User: The target is a TIGR01244 family sulfur transferase from Alteromonadaceae.

Target sequence: MSIVNLNDHFSVSGELNKQQLSELIENGLTMLINVRPDNETDQQKTSREWKLLCDSLGVSYQHIPVNSGCYAKQQIALFKQVLEQQNGLVHCFCRSGTRAAHLWALSQKEQSSFQQLQRICSSKGYDLSAIKDYFAD

Starting nanobody: QVQLQESGGGLVQAGGSLRLSCAASGTGNSSTLMGWYRQAPGKEREFVATITTKGYTNYADSVKGRFTISRDNAKNTVYLQMNSLKPEDTAVYYCAVYLLDEGGKEYWGQGTQVTVSS

Predicted starting complex, target first:
Amino acid sequence: MSIVNLNDHFSVSGELNKQQLSELIENGLTMLINVRPDNETDQQKTSREWKLLCDSLGVSYQHIPVNSGCYAKQQIALFKQVLEQQNGLVHCFCRSGTRAAHLWALSQKEQSSFQQLQRICSSKGYDLSAIKDYFAD
Amino acid sequence: QVQLQESGGGLVQAGGSLRLSCAASGTGNSSTLMGWYRQAPGKEREFVATITTKGYTNYADSVKGRFTISRDNAKNTVYLQMNSLKPEDTAVYYCAVYLLDEGGKEYWGQGTQVTVSS
């Protein structure tokens, strides 16, 4: 899965390789958010391994593990807080990028309607239908 | 073969300043991440600051506002200006280069001692 920009300062993807991480760094990456639980697949780089790599490269790292469709208020709030604290490029990954796009959309709930966020995400290949109920009042 | 030559360490009183330099050779035309790390006795090596070829910087919270990283791409040299030094800044400071175009190979200098007396 390629790197997909959801706005000028935030991108999502599936699992990164070293080339993709290097491209993000060259373009000003300051924060990498991993929303993938450890041990989802064989040979998956663990959160600890990601933390050590980011530390060696001077990139801030946050692990917010979530299962698909299961986004707690505290996880959404932390995700929003992490985004608000950064003045550079932030990238979020999981297995395919879908959970990353979901958390981003949920963090934007107070600024944008579900329909606006669905248009943005679906034009980039990410469907938000599974999180529609999070926007219901 | 990438080689790193560090300079600028020494002894300074608290509140003083030092400027570290690190010249890299053998990187060719690769895009690089250059930076400084430090290790105090009995502690793990910690990140201090990095800078990309394009000039994007990142700093550890403990040095923000006091340290400034810069680079001269023509000389392939990175600098760390350290102001308002504290005894806690005492460490061996290492220059590091990460070759972004070559799968992220990293290279380290031998380190330069910075000692801040009270």

Where does the nanobody sit?

Expert: It covers the target helices bearing Ile25 and Leu57, along with adjoining loops. Numbering is sequential along each chain. All structures and binding effects are computed, with no experimental measurements behind them.

User: Evaluate the effect of S30R and N58T on affinity.

Expert: Predicted affinity decreases. In the starting binder, Ser30 of CDR1 makes no lasting contact, and Asn58 of CDR2 grazes target Thr30 and Gly58. The design cannot be placed reliably on the target, and those sparse contacts don't explain why.

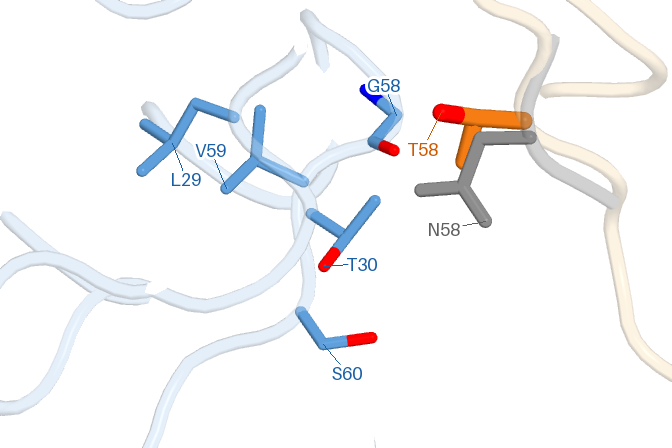
N58T near target Thr30 and Gly58, with the old side chain gray, the new one orange and target residues blue. Dashes in these pictures mark polar contacts in a single prediction; a bond that most other predictions lack is treated as absent in the text.

User: Would a design with Y56N and N58Q bind more weakly than the running best, or more strongly?

Expert: More weakly, the prediction says. Binder Tyr56 lies against target Glu26, Asn27 and Gly28. Asparagine may miss the ring's broad contact, though the new placement is uncertain and N58Q could contribute.

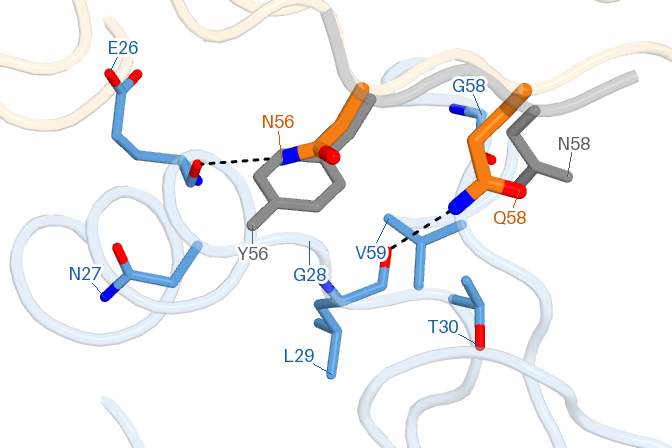
N58Q and Y56N beside target Glu26, Asn27, Gly28 and Gly58.

User: Report the expected outcome of S31G and G104D.

Expert: Binding is expected to be impaired. Glycine removes the hydroxyl of binder Ser31, a residue that hydrogen-bonds to target Glu26, while aspartate adds charge at a CDR3 position that had no regular partner. No dependable arrangement emerges, and either could be responsible.

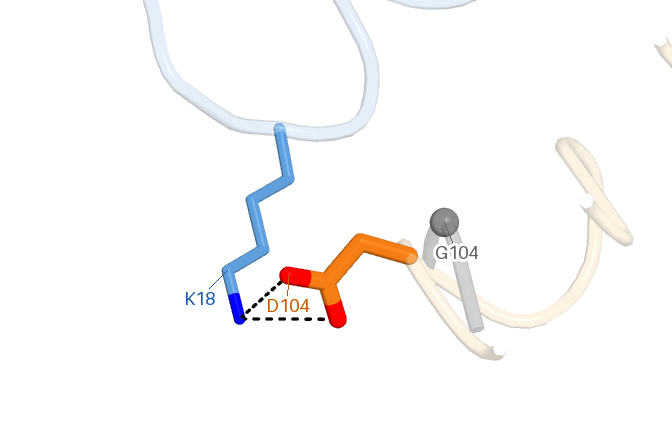
G104D near target Lys18.

User: What consequence do L33N, Y56W and G103A have?

Expert: Modelled binding becomes weaker, with no clear docking position. Binder Leu33 rests on target Ile25 and Leu57, a nonpolar patch that probably suits asparagine poorly. The larger ring at binder position 56 may also matter, as may stiffening Gly103, which skims target Lys18.

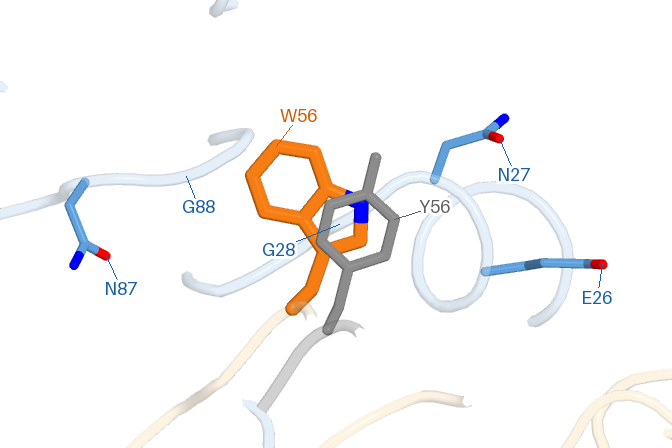
Y56W beside target Glu26, Asn27 and Gly28.

User: Is binding preserved with S30T, K54R and Y56N?

Expert: No, it's predicted to fall. Binder Lys54 hydrogen-bonds to target Asn27, and arginine keeps the charge but changes the geometry. The binder also loses its Tyr56 ring, whereas Ser30 had no stable contact to lose. The new contacts are unresolved.

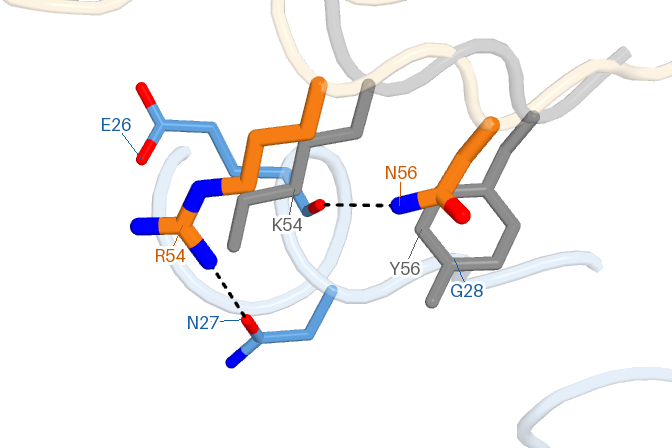
Y56N and K54R near target Glu26, Asn27 and Gly28.

User: Evaluate how K54E, D101E and G104R affect affinity.

Expert: Computed affinity decreases. Binder Asp101 already sits near the like charge of target Glu26. Glutamate retains that charge, and K54E adds another in place of target Asn27's hydrogen-bond partner. Repulsion is plausible, but without a trustworthy structure both that and the role of binder Arg104 stay open.

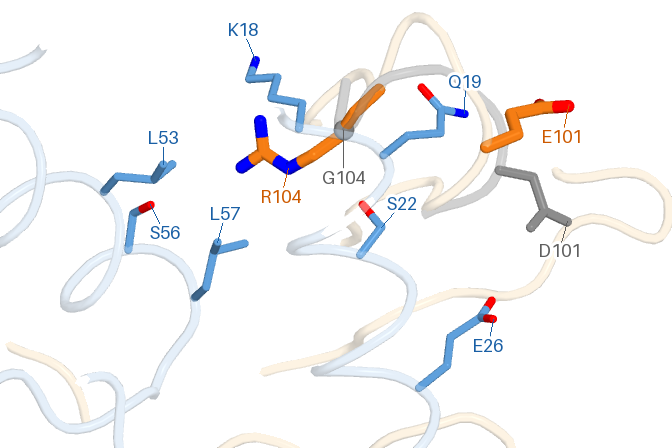
G104R and D101E, laid onto the earlier design's pose, near target Lys18, Ser22, Glu26 and Leu57.

User: Would T50I, T52V and Y98A make binding weaker or stronger?

Expert: Weaker, by prediction. Binder Tyr98 leans on target Leu57, Thr52 on target Ile25, and Thr50 brushes target Leu57 and Gly58. Alanine may leave a gap, and both threonines lose their hydroxyls, but the design's position is too uncertain to say more.

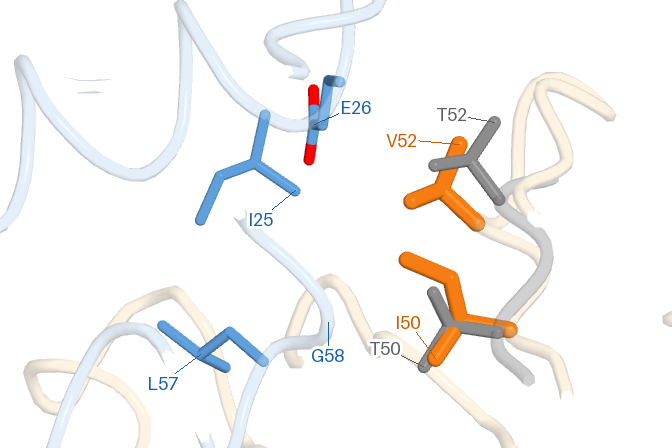
T52V and T50I near target Ile25, Leu57 and Gly58.

User: Report the expected outcome of L33E and Y56F against the running best.

Expert: Impaired binding is expected, so the starting nanobody remains the running best. No convincing complex forms. Burying glutamate against target Ile25 and Leu57 would probably be costly, although removing the hydroxyl of binder Tyr56 may count too.

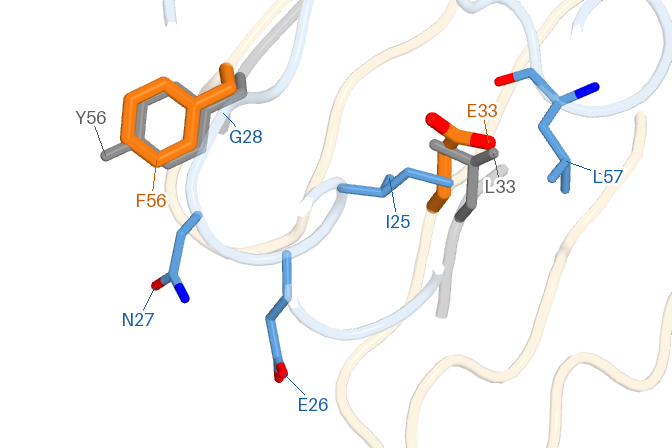
Y56F and L33E near target Ile25, Asn27 and Leu57.

User: What do S30R, N58T and G104L do to binding?

Expert: Predicted binding becomes much stronger, making this the running best. Where glycine had no persistent contact, binder Leu104 nestles against target Leu21, Ser22 and Leu57. Binder Thr58 hydrogen-bonds to the backbone of target Gly58, while Arg30 stays unengaged. Binder Lys54 now meets target Glu26, and binder Asp101 no longer crowds that acid.

S30R and N58T fared worse without G104L, so the leucine makes the difference here, probably by covering nonpolar surface between the helices. All three replacements carry forward.

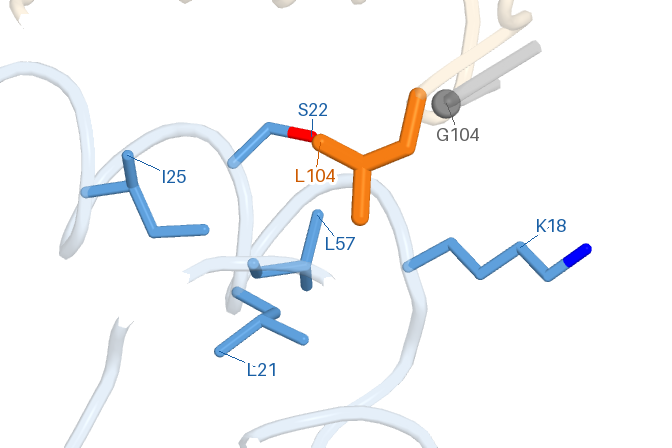
G104L beside target Leu21, Ser22 and Leu57.

User: Is binding preserved with T50L, Y56S and Y98R?

Expert: No, modelled binding is greatly reduced. Binder Ser56 only grazes target Gly28, where tyrosine covered both it and Asn27. Binder Leu50 makes little contact, and Arg98 still meets target Leu57 but brings charge to a nonpolar neighbor. Despite new contacts elsewhere, binder Ser31 and Thr58 lose their hydrogen bonds.

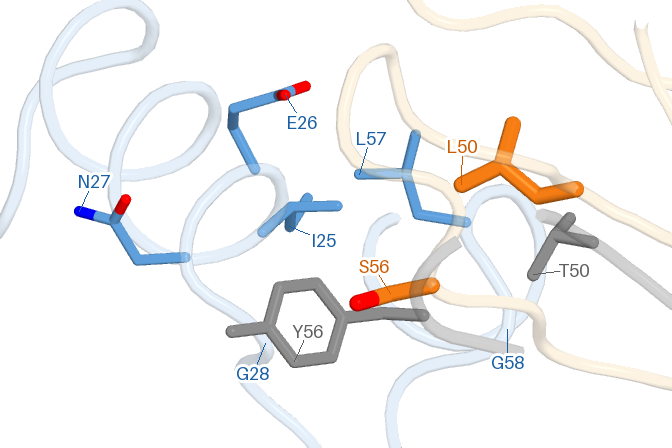
Y56S and T50L near target Ile25, Gly28 and Leu57.

User: Evaluate the effect of L33I, Y98E and G103S.

Expert: Predicted affinity drops sharply, and no reliable placement is found. Binder Leu33 and Tyr98 contact target Ile25 and Leu57 respectively, so altered branching and an added acid may spoil that nonpolar fit. Binder Gly103 touches the target only lightly, and its share can't be separated.

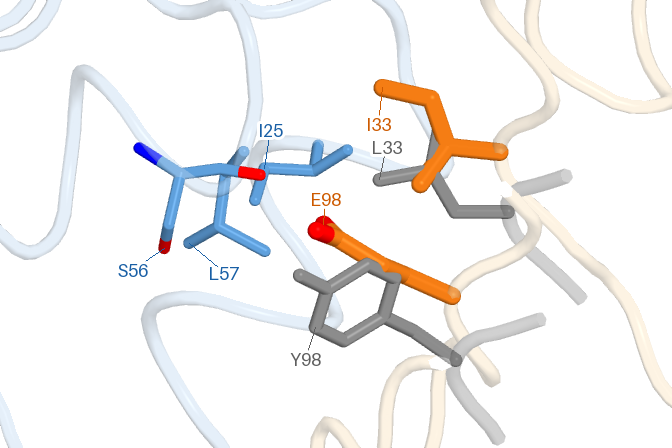
Y98E and L33I near target Ile25, Ser56 and Leu57.

User: Would L33I, Y56S and L100I weaken binding or strengthen it?

Expert: They are predicted to weaken it greatly. Binder Leu100 fits against target Ser22, Ile25 and Glu26, with a backbone hydrogen bond to that serine. Isoleucine branches nearer the backbone and may fit poorly here or at binder position 33, while Y56S removes a ring. The resulting geometry is unclear.

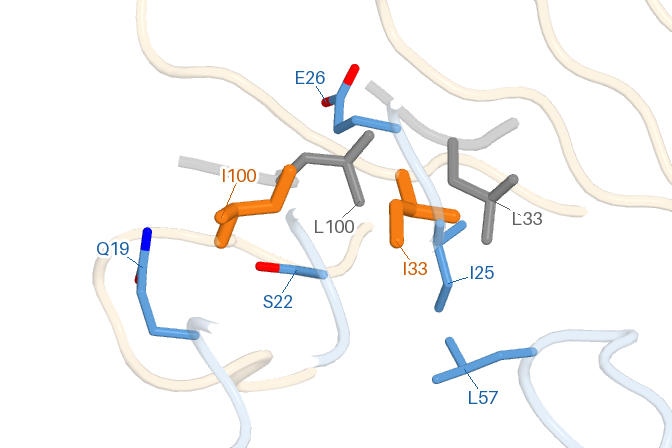
L100I and L33I near target Ser22, Ile25 and Glu26.

User: Report the expected outcome of S31G and L104S.

Expert: Binding is expected to be severely impaired, with no settled position on the target. Serine is probably too small and polar to replace binder Leu104 against target Leu21 and Leu57, and glycine also removes the side chain facing target Glu26.

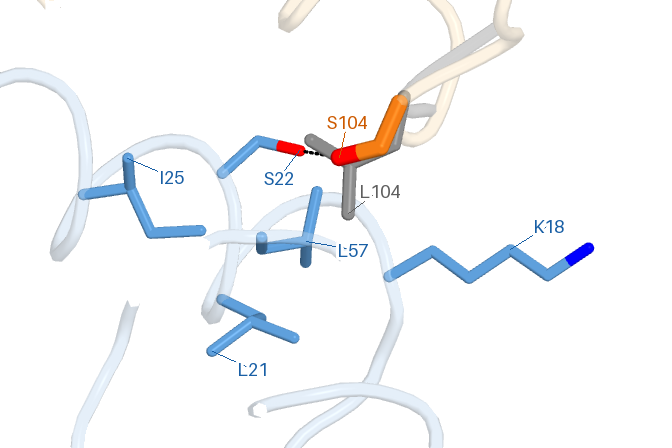
L104S beside target Leu21, Ser22 and Leu57.

User: What consequence do S31R, Y98L and L104W have?

Expert: Computed binding becomes far weaker. Binder Arg31 forms a salt bridge with target Glu23, and Trp104 spreads over target Lys18, Leu21, Leu53 and Leu57. However, binder Leu98 scarcely reaches target Leu57, and target Glu26 loses its hydrogen bond with binder position 31 and its packing with Leu100. Those losses may outweigh the gains.

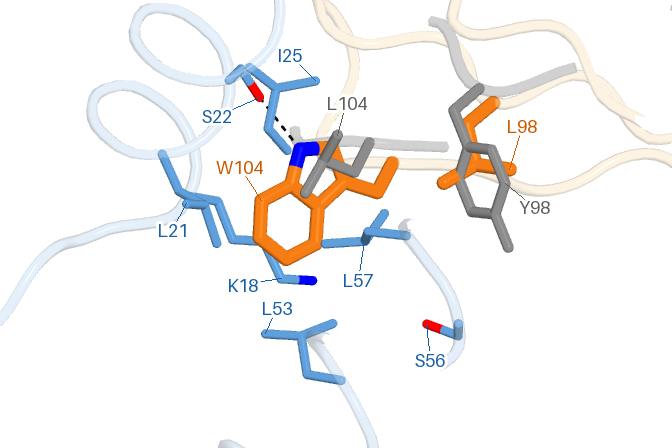
L104W and Y98L near target Lys18, Leu21, Leu53 and Leu57.

User: Is binding preserved with T58N and G103S?

Expert: Preserved and improved, according to the prediction, so this becomes the running best. Restored binder Asn58 gives up the hydrogen bond to target Gly58, and Ser103 merely brushes target Lys18, so their own contacts don't explain the gain. CDR3 may settle differently: its Tyr98 gains packing with target Ser56, its Leu104 trades target Ser22 for Lys18, and the backbone bond to Ser22 passes from binder Leu100 to Asp101.

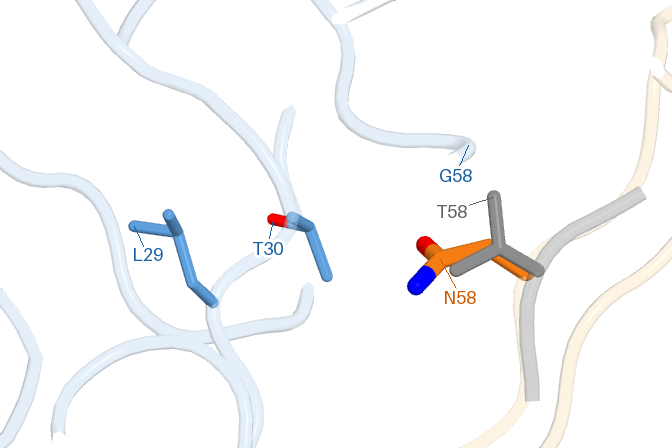
T58N near target Leu29, Thr30 and Gly58.

User: Which design is best overall?

Expert: The one carrying S30R, G103S and G104L, predicted to bind far better than the start.

Its sequence: QVQLQESGGGLVQAGGSLRLSCAASGTGNRSTLMGWYRQAPGKEREFVATITTKGYTNYADSVKGRFTISRDNAKNTVYLQMNSLKPEDTAVYYCAVYLLDESLKEYWGQGTQVTVSS

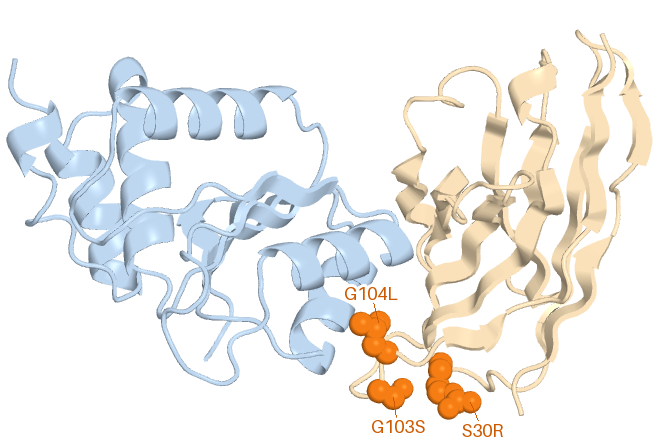
The final complex, with the target pale blue, the binder pale orange and side chains that differ from the start as orange spheres.

User: What does this target want from a binder?

Expert: The predictions favor nonpolar cover for target Leu21, Ile25 and Leu57. The clearest evidence is for leucine at binder position 104, which works alongside Leu33, Leu100 and Tyr98. Around that patch, they favor binder Tyr56 over target Glu26 to Gly28, binder Ser31 and Lys54 by target Glu26 and Asn27, and hydrogen bonds from binder Tyr37 and Tyr98 to target Ser56. The CDR3 backbone bonds to target Gln19 and Ser22.

They disfavor designs that shrink the binder's tyrosines at 56 and 98, put polar or charged groups on the nonpolar patch, or add acid near target Glu26. Those replacements came in combinations, so each individual penalty remains an inference.